# Minibinder variants against a Pseudomonas DUF3077 protein

The target is a DUF3077 domain-containing protein from Pseudomonas.

Target sequence: MSTKPARALDVQVEGNSLDTFEPLIASRAKFAAAPGMTVENCLNGSSNLLAGSVHLARLIADGHQDDAEQSAYCLSFLLEGAKALLDSANAQLCKGVKP

Starting minibinder: MRVRIYVATKEAAEFLKKVFSKMKGSPTNASILGEALYNLQAEGVEEFTEEKAEEFASKLASEDAKFTVEVEETEDGYVVIITLEDD

Computed backbone of the complex, before any changes:
């Protein structure tokens, strides 16, 4: 068989739910990787969303945000997206190491 | 213009509806949201390009933005579909 992916990074993640553990505070935003995303897509996307989160957090800290409520919703969205993509990539990579 | 966001739970879908219902008149937040939506799409699977993300952000920044948010149930979760109307 010669159809296997060349790298673990090229493996498509499952387009499944990434229902994160619900801690003491109910989370309302559980994102999933889009169908067709590879491990590499998820890691790159997660990194980019985190960069956006850092940028937005700095704007808020410096008092340059346009609207505090909207900025908080944006930040929450960015972080949930980044976590979902990271968890998707990690879950797929863990499949590759399990006996 | 349509944007598809995959979410695992109905609660996440409702959160997204709230996020977008509260967005208006914020160019900075709209730009950040557009980039985020771009990064949530699979490369080569969807037509939500970087150029479309910029267009989405520009329209969302307007106080006069007209869009709809729909939620569809799938086998594994939910898809939130945001449709921006063209004038």
């Amino acid at each position: 068989m010669s159809t296997k992916p060349a790298r673990a990074l090229d493996v498509q993640v499952e387009g499944n739910s990434l229902d994160t553990f619900e801690p003491l505070i109910a989370s309302r935003a559980k994102f999933a990787a889009a169908p067709g995303m590879t491990v590499e897509n998820c890691l790159n996307g997660s990194s980019n969303l985190l960069a956006g989160s850092v940028h937005l957090a700095r704007l808020i800290a410096d008092g340059h945000q346009d609207d505090a409520e909207q900025s908080a919703y944006c930040l929450s969205f960015l972080l949930e997206g980044a976590k979902a993509l990271l968890d998707s990539a990690n879950a797929q990579l863990c499949k590759g190491v399990k006996p | 213009m349509r944007v598809r966001i995959y979410v695992a739970t109905k609660e996440a879908a409702e959160f997204l509806k709230k996020v977008f219902s509260k967005m208006k008149g914020s160019p900075t937040n709209a730009s950040i949201l557009g980039e985020a939506l771009y990064n949530l799409q699979a490369e080569g699977v969807e037509e939500f390009t970087e150029e479309k993300a910029e267009e989405f952000a520009s329209k969302l920044a307007s106080e006069d933005a007209k869009f709809t948010v729909e939620v569809e149930e799938t086998e594994d979760g939910y898809v939130v579909i945001i449709t921006l109307e063209d004038d």

All structures and binding outcomes described here come from computation, and none has been measured.

## 1. A36M

In comparison to the template (the best design so far, here the starting sequence), the binder carrying A36M shows a predicted loss of affinity. The mutation places a long, flexible side chain in the binder's second helix. Neither design docks reliably, so contacts cannot explain the loss.

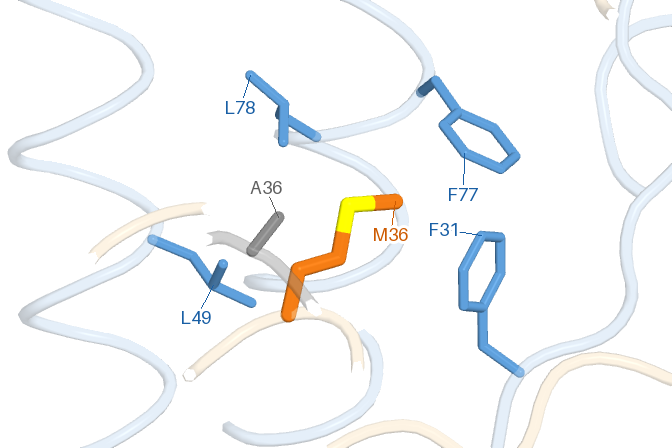
Binder mutation A36M with target F31, L49, F77 and L78, showing the old side chain in gray, the new one in orange and target residues in blue. Here and below, any dashes link polar atoms that lie close in one sampled model; the text goes by what most predictions agree on, which may be fewer bonds.

## 2. P27R + L40F

As a variant of the template, P27R + L40F is predicted to be about equally effective. In the second helix, a rigid proline becomes a charged arginine and a leucine becomes aromatic. The binding mode stays uncertain, and the pair is not retained.

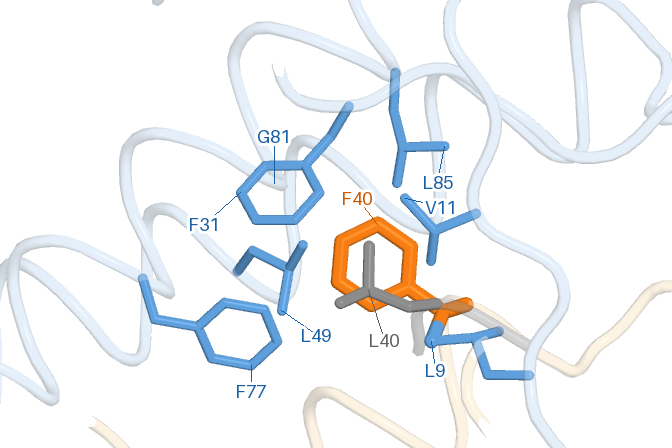
Binder mutation L40F with target residues including F31, L49, F77, G81 and L85.

## 3. A12E + F15L + N39A

The predicted effect of A12E + F15L + N39A on binding is negative. The first helix gains an acid and loses an aromatic ring, while the second loses an amide. Without a dependable model of the complex, no single mutation can be blamed.

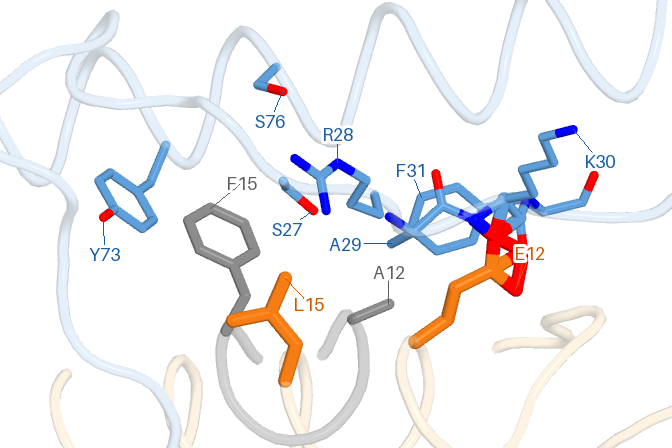
Binder mutations F15L and A12E with target residues including A29, K30, F31 and Y73.

## 4. A36I

A36I yields a binder expected to grip the target less firmly than the template. Docking again remains unresolved. Since methionine and isoleucine both fall short of alanine, this helical position may have little room for bulk.

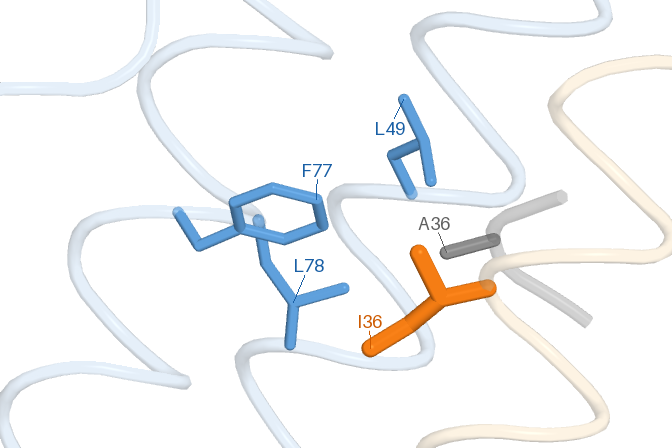
Binder mutation A36I with target L49, F77 and L78.

## 5. Y6E + L40Y

Relative to the template, the binder carrying Y6E + L40Y shows a computed drop in affinity. An acid replaces a ring in the first strand, and a larger, more polar residue enters the second helix. No trustworthy interface emerges to explain the result.

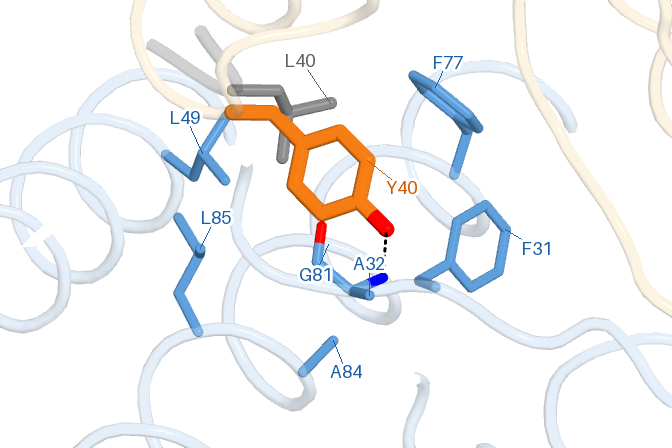
Binder mutation L40Y with target residues including L49, F77, G81 and L85.

## 6. Y6E + N39K + E43D

Y6E + N39K + E43D is predicted to be a weaker binder than the template. Alongside the strand mutation, it adds a positive charge to the second helix and shortens an acidic loop residue. Its placement is still uncertain. Y6E is shared with variant 5 but is never tested alone, so its role is unproven.

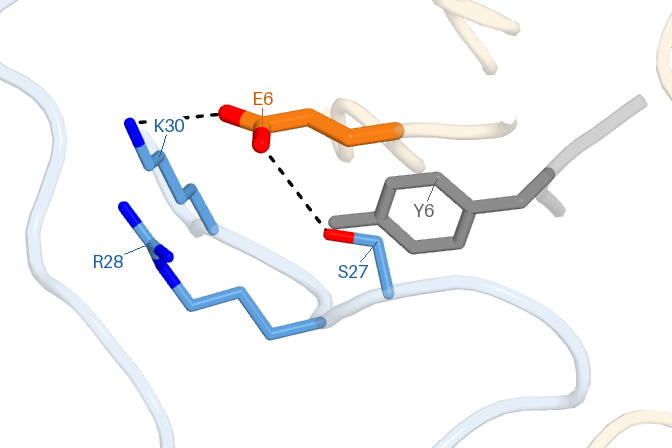
Binder mutation Y6E with target S27, R28 and K30, the old binder superimposed on the new pose.

## 7. I32L + F67L

The modelled effect of I32L + F67L on binding is positive, and this variant becomes the template. A defined interface now appears. Binder L32, in the second helix, nestles against target G52, L56, C74 and L78, a nonpolar patch well suited to leucine. Binder L67, in the second strand, makes no persistent contact with the target but could act through the binder's fold. The two contributions cannot be separated.

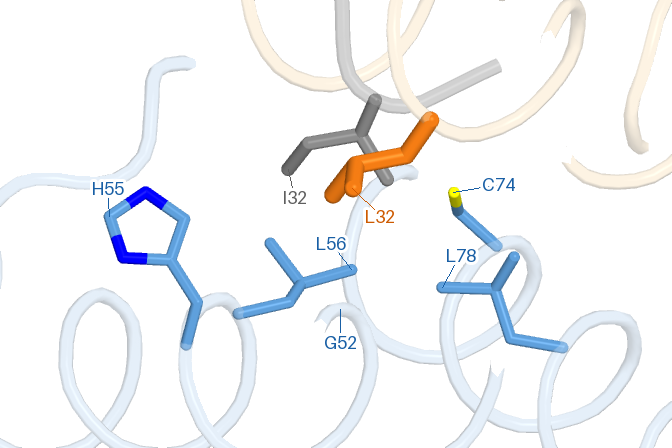
Binder mutation I32L with target G52, H55, L56, C74 and L78.

## 8. S26N

S26N yields a binder predicted to hold the target more firmly than the template, and it is carried forward. Binder S26, in the loop before the second helix, rests against target D66 and hydrogen bonds to it. The asparagine only grazes target Q65, Q70 and S71, but the binder repositions and its N29 gains a hydrogen bond to target Q65. The benefit may therefore come from better seating along this polar stretch.

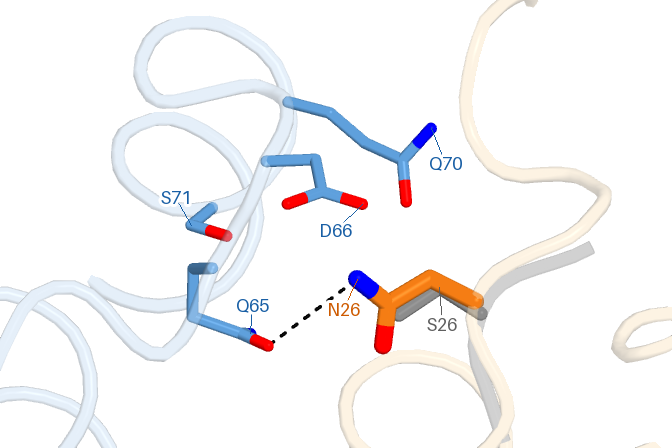
Binder mutation S26N with target Q65, D66, Q70 and S71.

## 9. Y6W

Compared with the template, the binder carrying Y6W shows a predicted loss of affinity. Binder Y6, in the first strand, lies against target K4. The larger tryptophan gives up that contact and only brushes target A32 as the binder moves. In this background, the extra ring surface apparently finds little to cover.

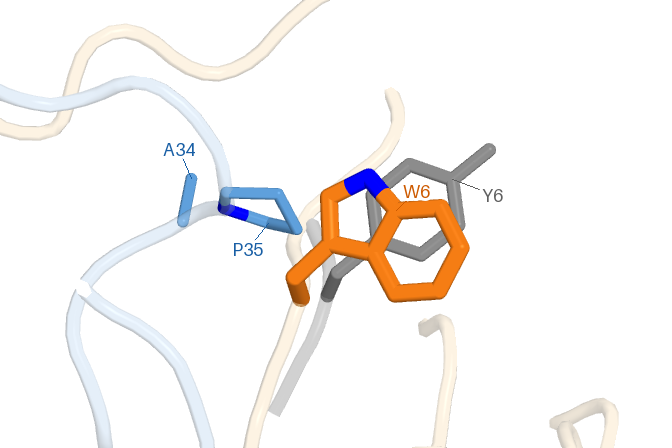
Binder mutation Y6W with target A34 and P35, the old binder superimposed on the new pose.

## 10. Y6F + N29K

As a variant of the template, Y6F + N29K is predicted to be a far weaker binder. Binder F6 loses the tyrosine's contact with target K4. In the second helix, binder K29 keeps the asparagine's hydrogen bonds to target Q65, Q70 and S71 and its packing against S71 and C74.

The binder also shifts. Its V7 leaves target F31, and its K22 and M23 leave target Q70, while its A12 reaches target A29 and its F15 and K18 reach target Y73. This exchange does not clearly account for so large a loss, although confining a charged lysine at the interface could be costly.

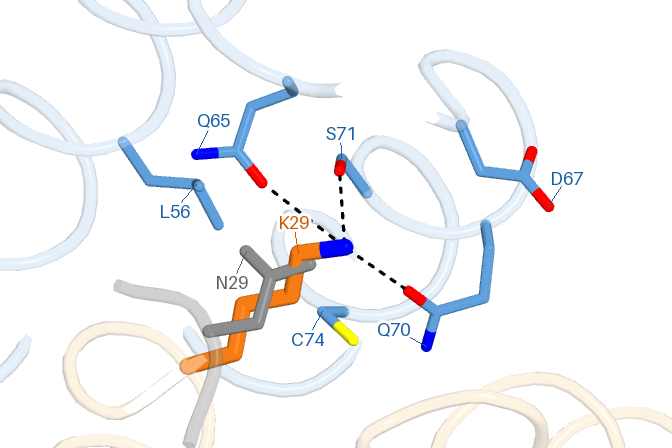
Binder mutation N29K with target residues including L56, Q65, Q70, S71 and C74.

## 11. Y6W + V7M

The computed effect of Y6W + V7M on binding is negative. In the first strand, binder W6 trades the contact with target K4 for one with P35, and binder M7 meets target F31 as the valine does. In the altered pose, binder A12 and Q41 gain target F31 and M37, respectively, but binder L16 and L37 lose F31 and F77. Y6W is already unfavorable alone, and methionine does not rescue it.

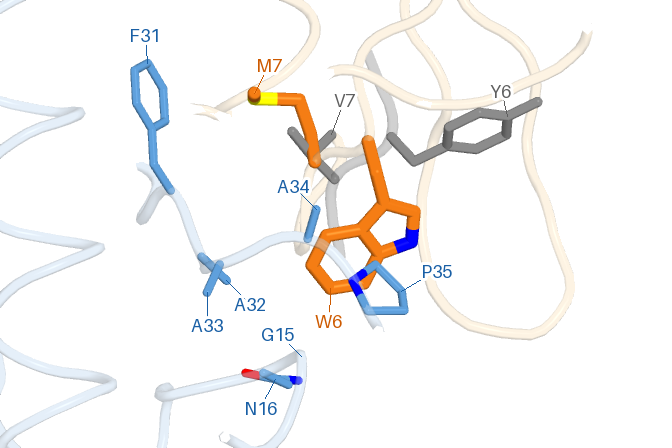
Binder mutations Y6W and V7M with target residues including F31, A32, A34 and P35, the old binder superimposed on the new pose.

## 12. Y6W + T9S + Q41G

Y6W + T9S + Q41G yields a binder expected to grip less firmly than the template. Binder W6 leaves target K4 and only skims A32 and P35. In the binder's loops, S9 makes a marginal new contact with target K30, and G41 is as lightly engaged with target A34 and M37 as the glutamine.

As the binder moves, its K24 loses a backbone hydrogen bond to target Q70 and its L37 loses target F77. The faint new contacts probably cannot compensate.

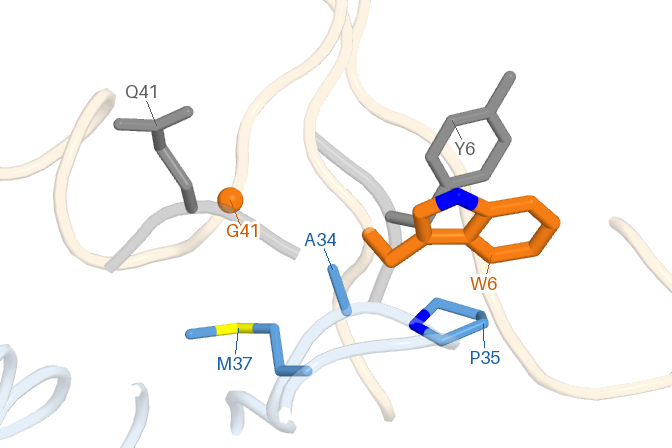
Binder mutations Y6W and Q41G with target A34, P35 and M37, the old binder superimposed on the new pose.

## 13. L32I + E43D + E75D

Against the template, the binder carrying L32I + E43D + E75D shows a predicted loss of affinity. Restoring isoleucine at binder position 32 preserves contact with target L56 and L78 but not G52. Neither loop acid engages the target consistently, before or after shortening.

The binder reorients, its A12 gaining target A29 and its Q41 gaining target M37, while its F15 and V19 both lose target F77. Together with variant 7, this suggests that leucine seats the helix better than β-branched isoleucine, though neither comparison isolates that change.

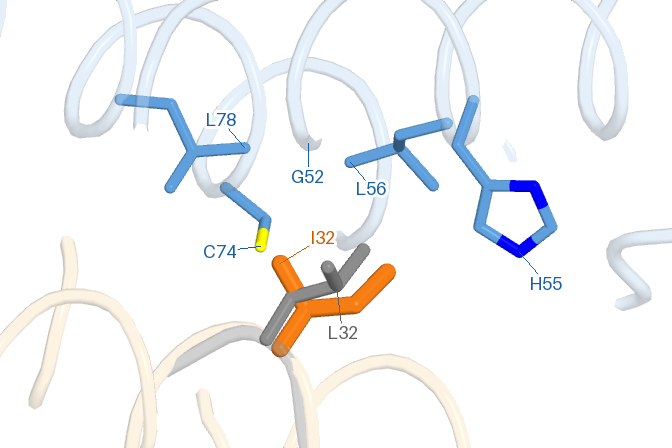
Binder mutation L32I with target G52, H55, L56, C74 and L78.

## 14. Y6F

Y6F is predicted to bind more weakly than the template. Removing the hydroxyl shifts the binder and leaves its position 6 without the contact to target K4 or any lasting replacement. The loss is smaller than in variant 10, which suggests that N29K adds a penalty there.

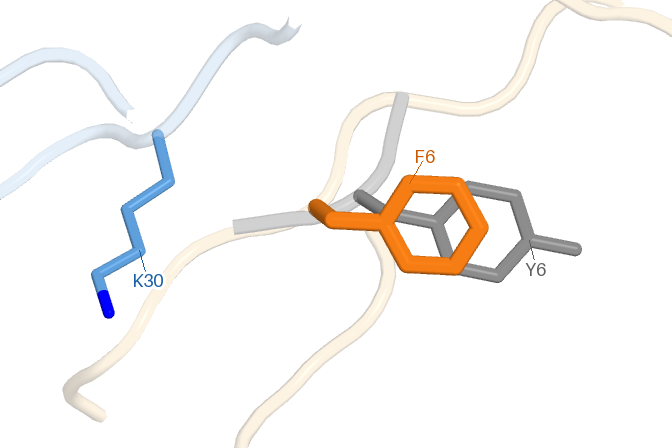
Binder mutation Y6F with target K30.

## 15. L33V

The predicted effect of L33V on binding is about neutral, and the template is kept. Binder L33, in the second helix, touches target C74 and F77, whereas the shorter valine reaches only F77. The binder adjusts, and its F15 loses target F31. A smaller hydrophobic residue seems tolerable here, perhaps because it still meets F77.

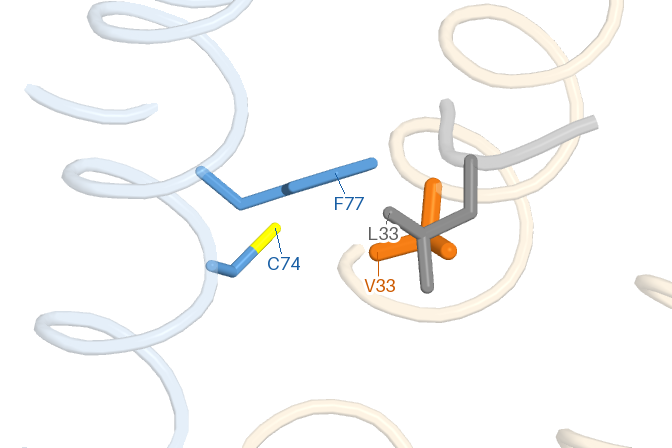
Binder mutation L33V with target C74 and F77.

## 16. Y6W + L16A + N29L

Y6W + L16A + N29L yields a binder predicted to grip the target more firmly, and it becomes the template. Binder L29 gives up the asparagine's hydrogen bonds to target Q65, Q70 and S71, instead lying against L56, Q65, Q70 and C74. Leucine suits target L56 and C74 and the nonpolar stems of the glutamines. In the first helix, binder L16 contacts target F31 and F77, whereas A16 only grazes F77.

Binder W6 moves from target K4 to A34 and P35 and forms a backbone-to-backbone hydrogen bond with target A32. Binder A8 forms another with target K30, and binder A12 meets target A29. The rearrangement costs binder K24 its backbone bond to target Q70, and binder L32 its contacts with target G52 and L78.

The smaller A16 may let the target's loop settle alongside the binder's first strand. Because Y6W alone is unfavorable, the gain appears to need at least one of its partners, but neither is tested separately.

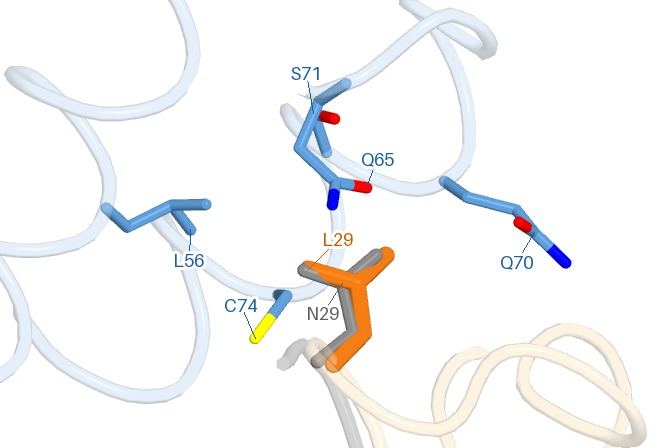
Binder mutation N29L with target L56, Q65, Q70, S71 and C74.

## Final design and target preferences

Variant 16 is the best design overall, combining Y6W + L16A + S26N + N29L + I32L + F67L. It is predicted to bind far better than the starting sequence, with a confidently modelled interface.

Final sequence: MRVRIWVATKEAAEFAKKVFSKMKGNPTLASLLGEALYNLQAEGVEEFTEEKAEEFASKLASEDAKLTVEVEETEDGYVVIITLEDD

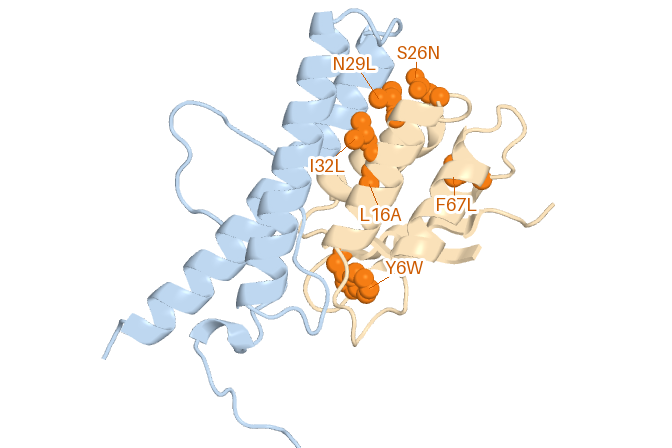
The whole final complex, with the target in pale blue, the binder in pale orange and side chains that differ from the start as orange spheres.

The predictions favor a hydrophobic center around target F77, covered by binder I5, F15, V19, F20, L33, A36 and L40. Binder L29 and L32 extend this surface over target L56 and C74, while binder L40 reaches target L49, G81 and L85. Binder F15 and V19 also cover target Y73.

The target's loop from R28 to P35 is held by backbone pairing with binder W6 and A8 and by nonpolar contacts to target F31 from binder V7, A12 and F15. Polar side chains suit the rim, where binder N26 hydrogen bonds to target Q65 and Q70, binder N39 hydrogen bonds to target N48, and binder K22 forms a salt bridge with target E69.

The predictions argue against enlarging binder A36, at least in the starting background, and against phenylalanine at position 6. With less certainty, they disfavor lysine at 29 and isoleucine at 32. Tryptophan at 6 is favored only in the company of alanine at 16 and leucine at 29, so these three are best kept together.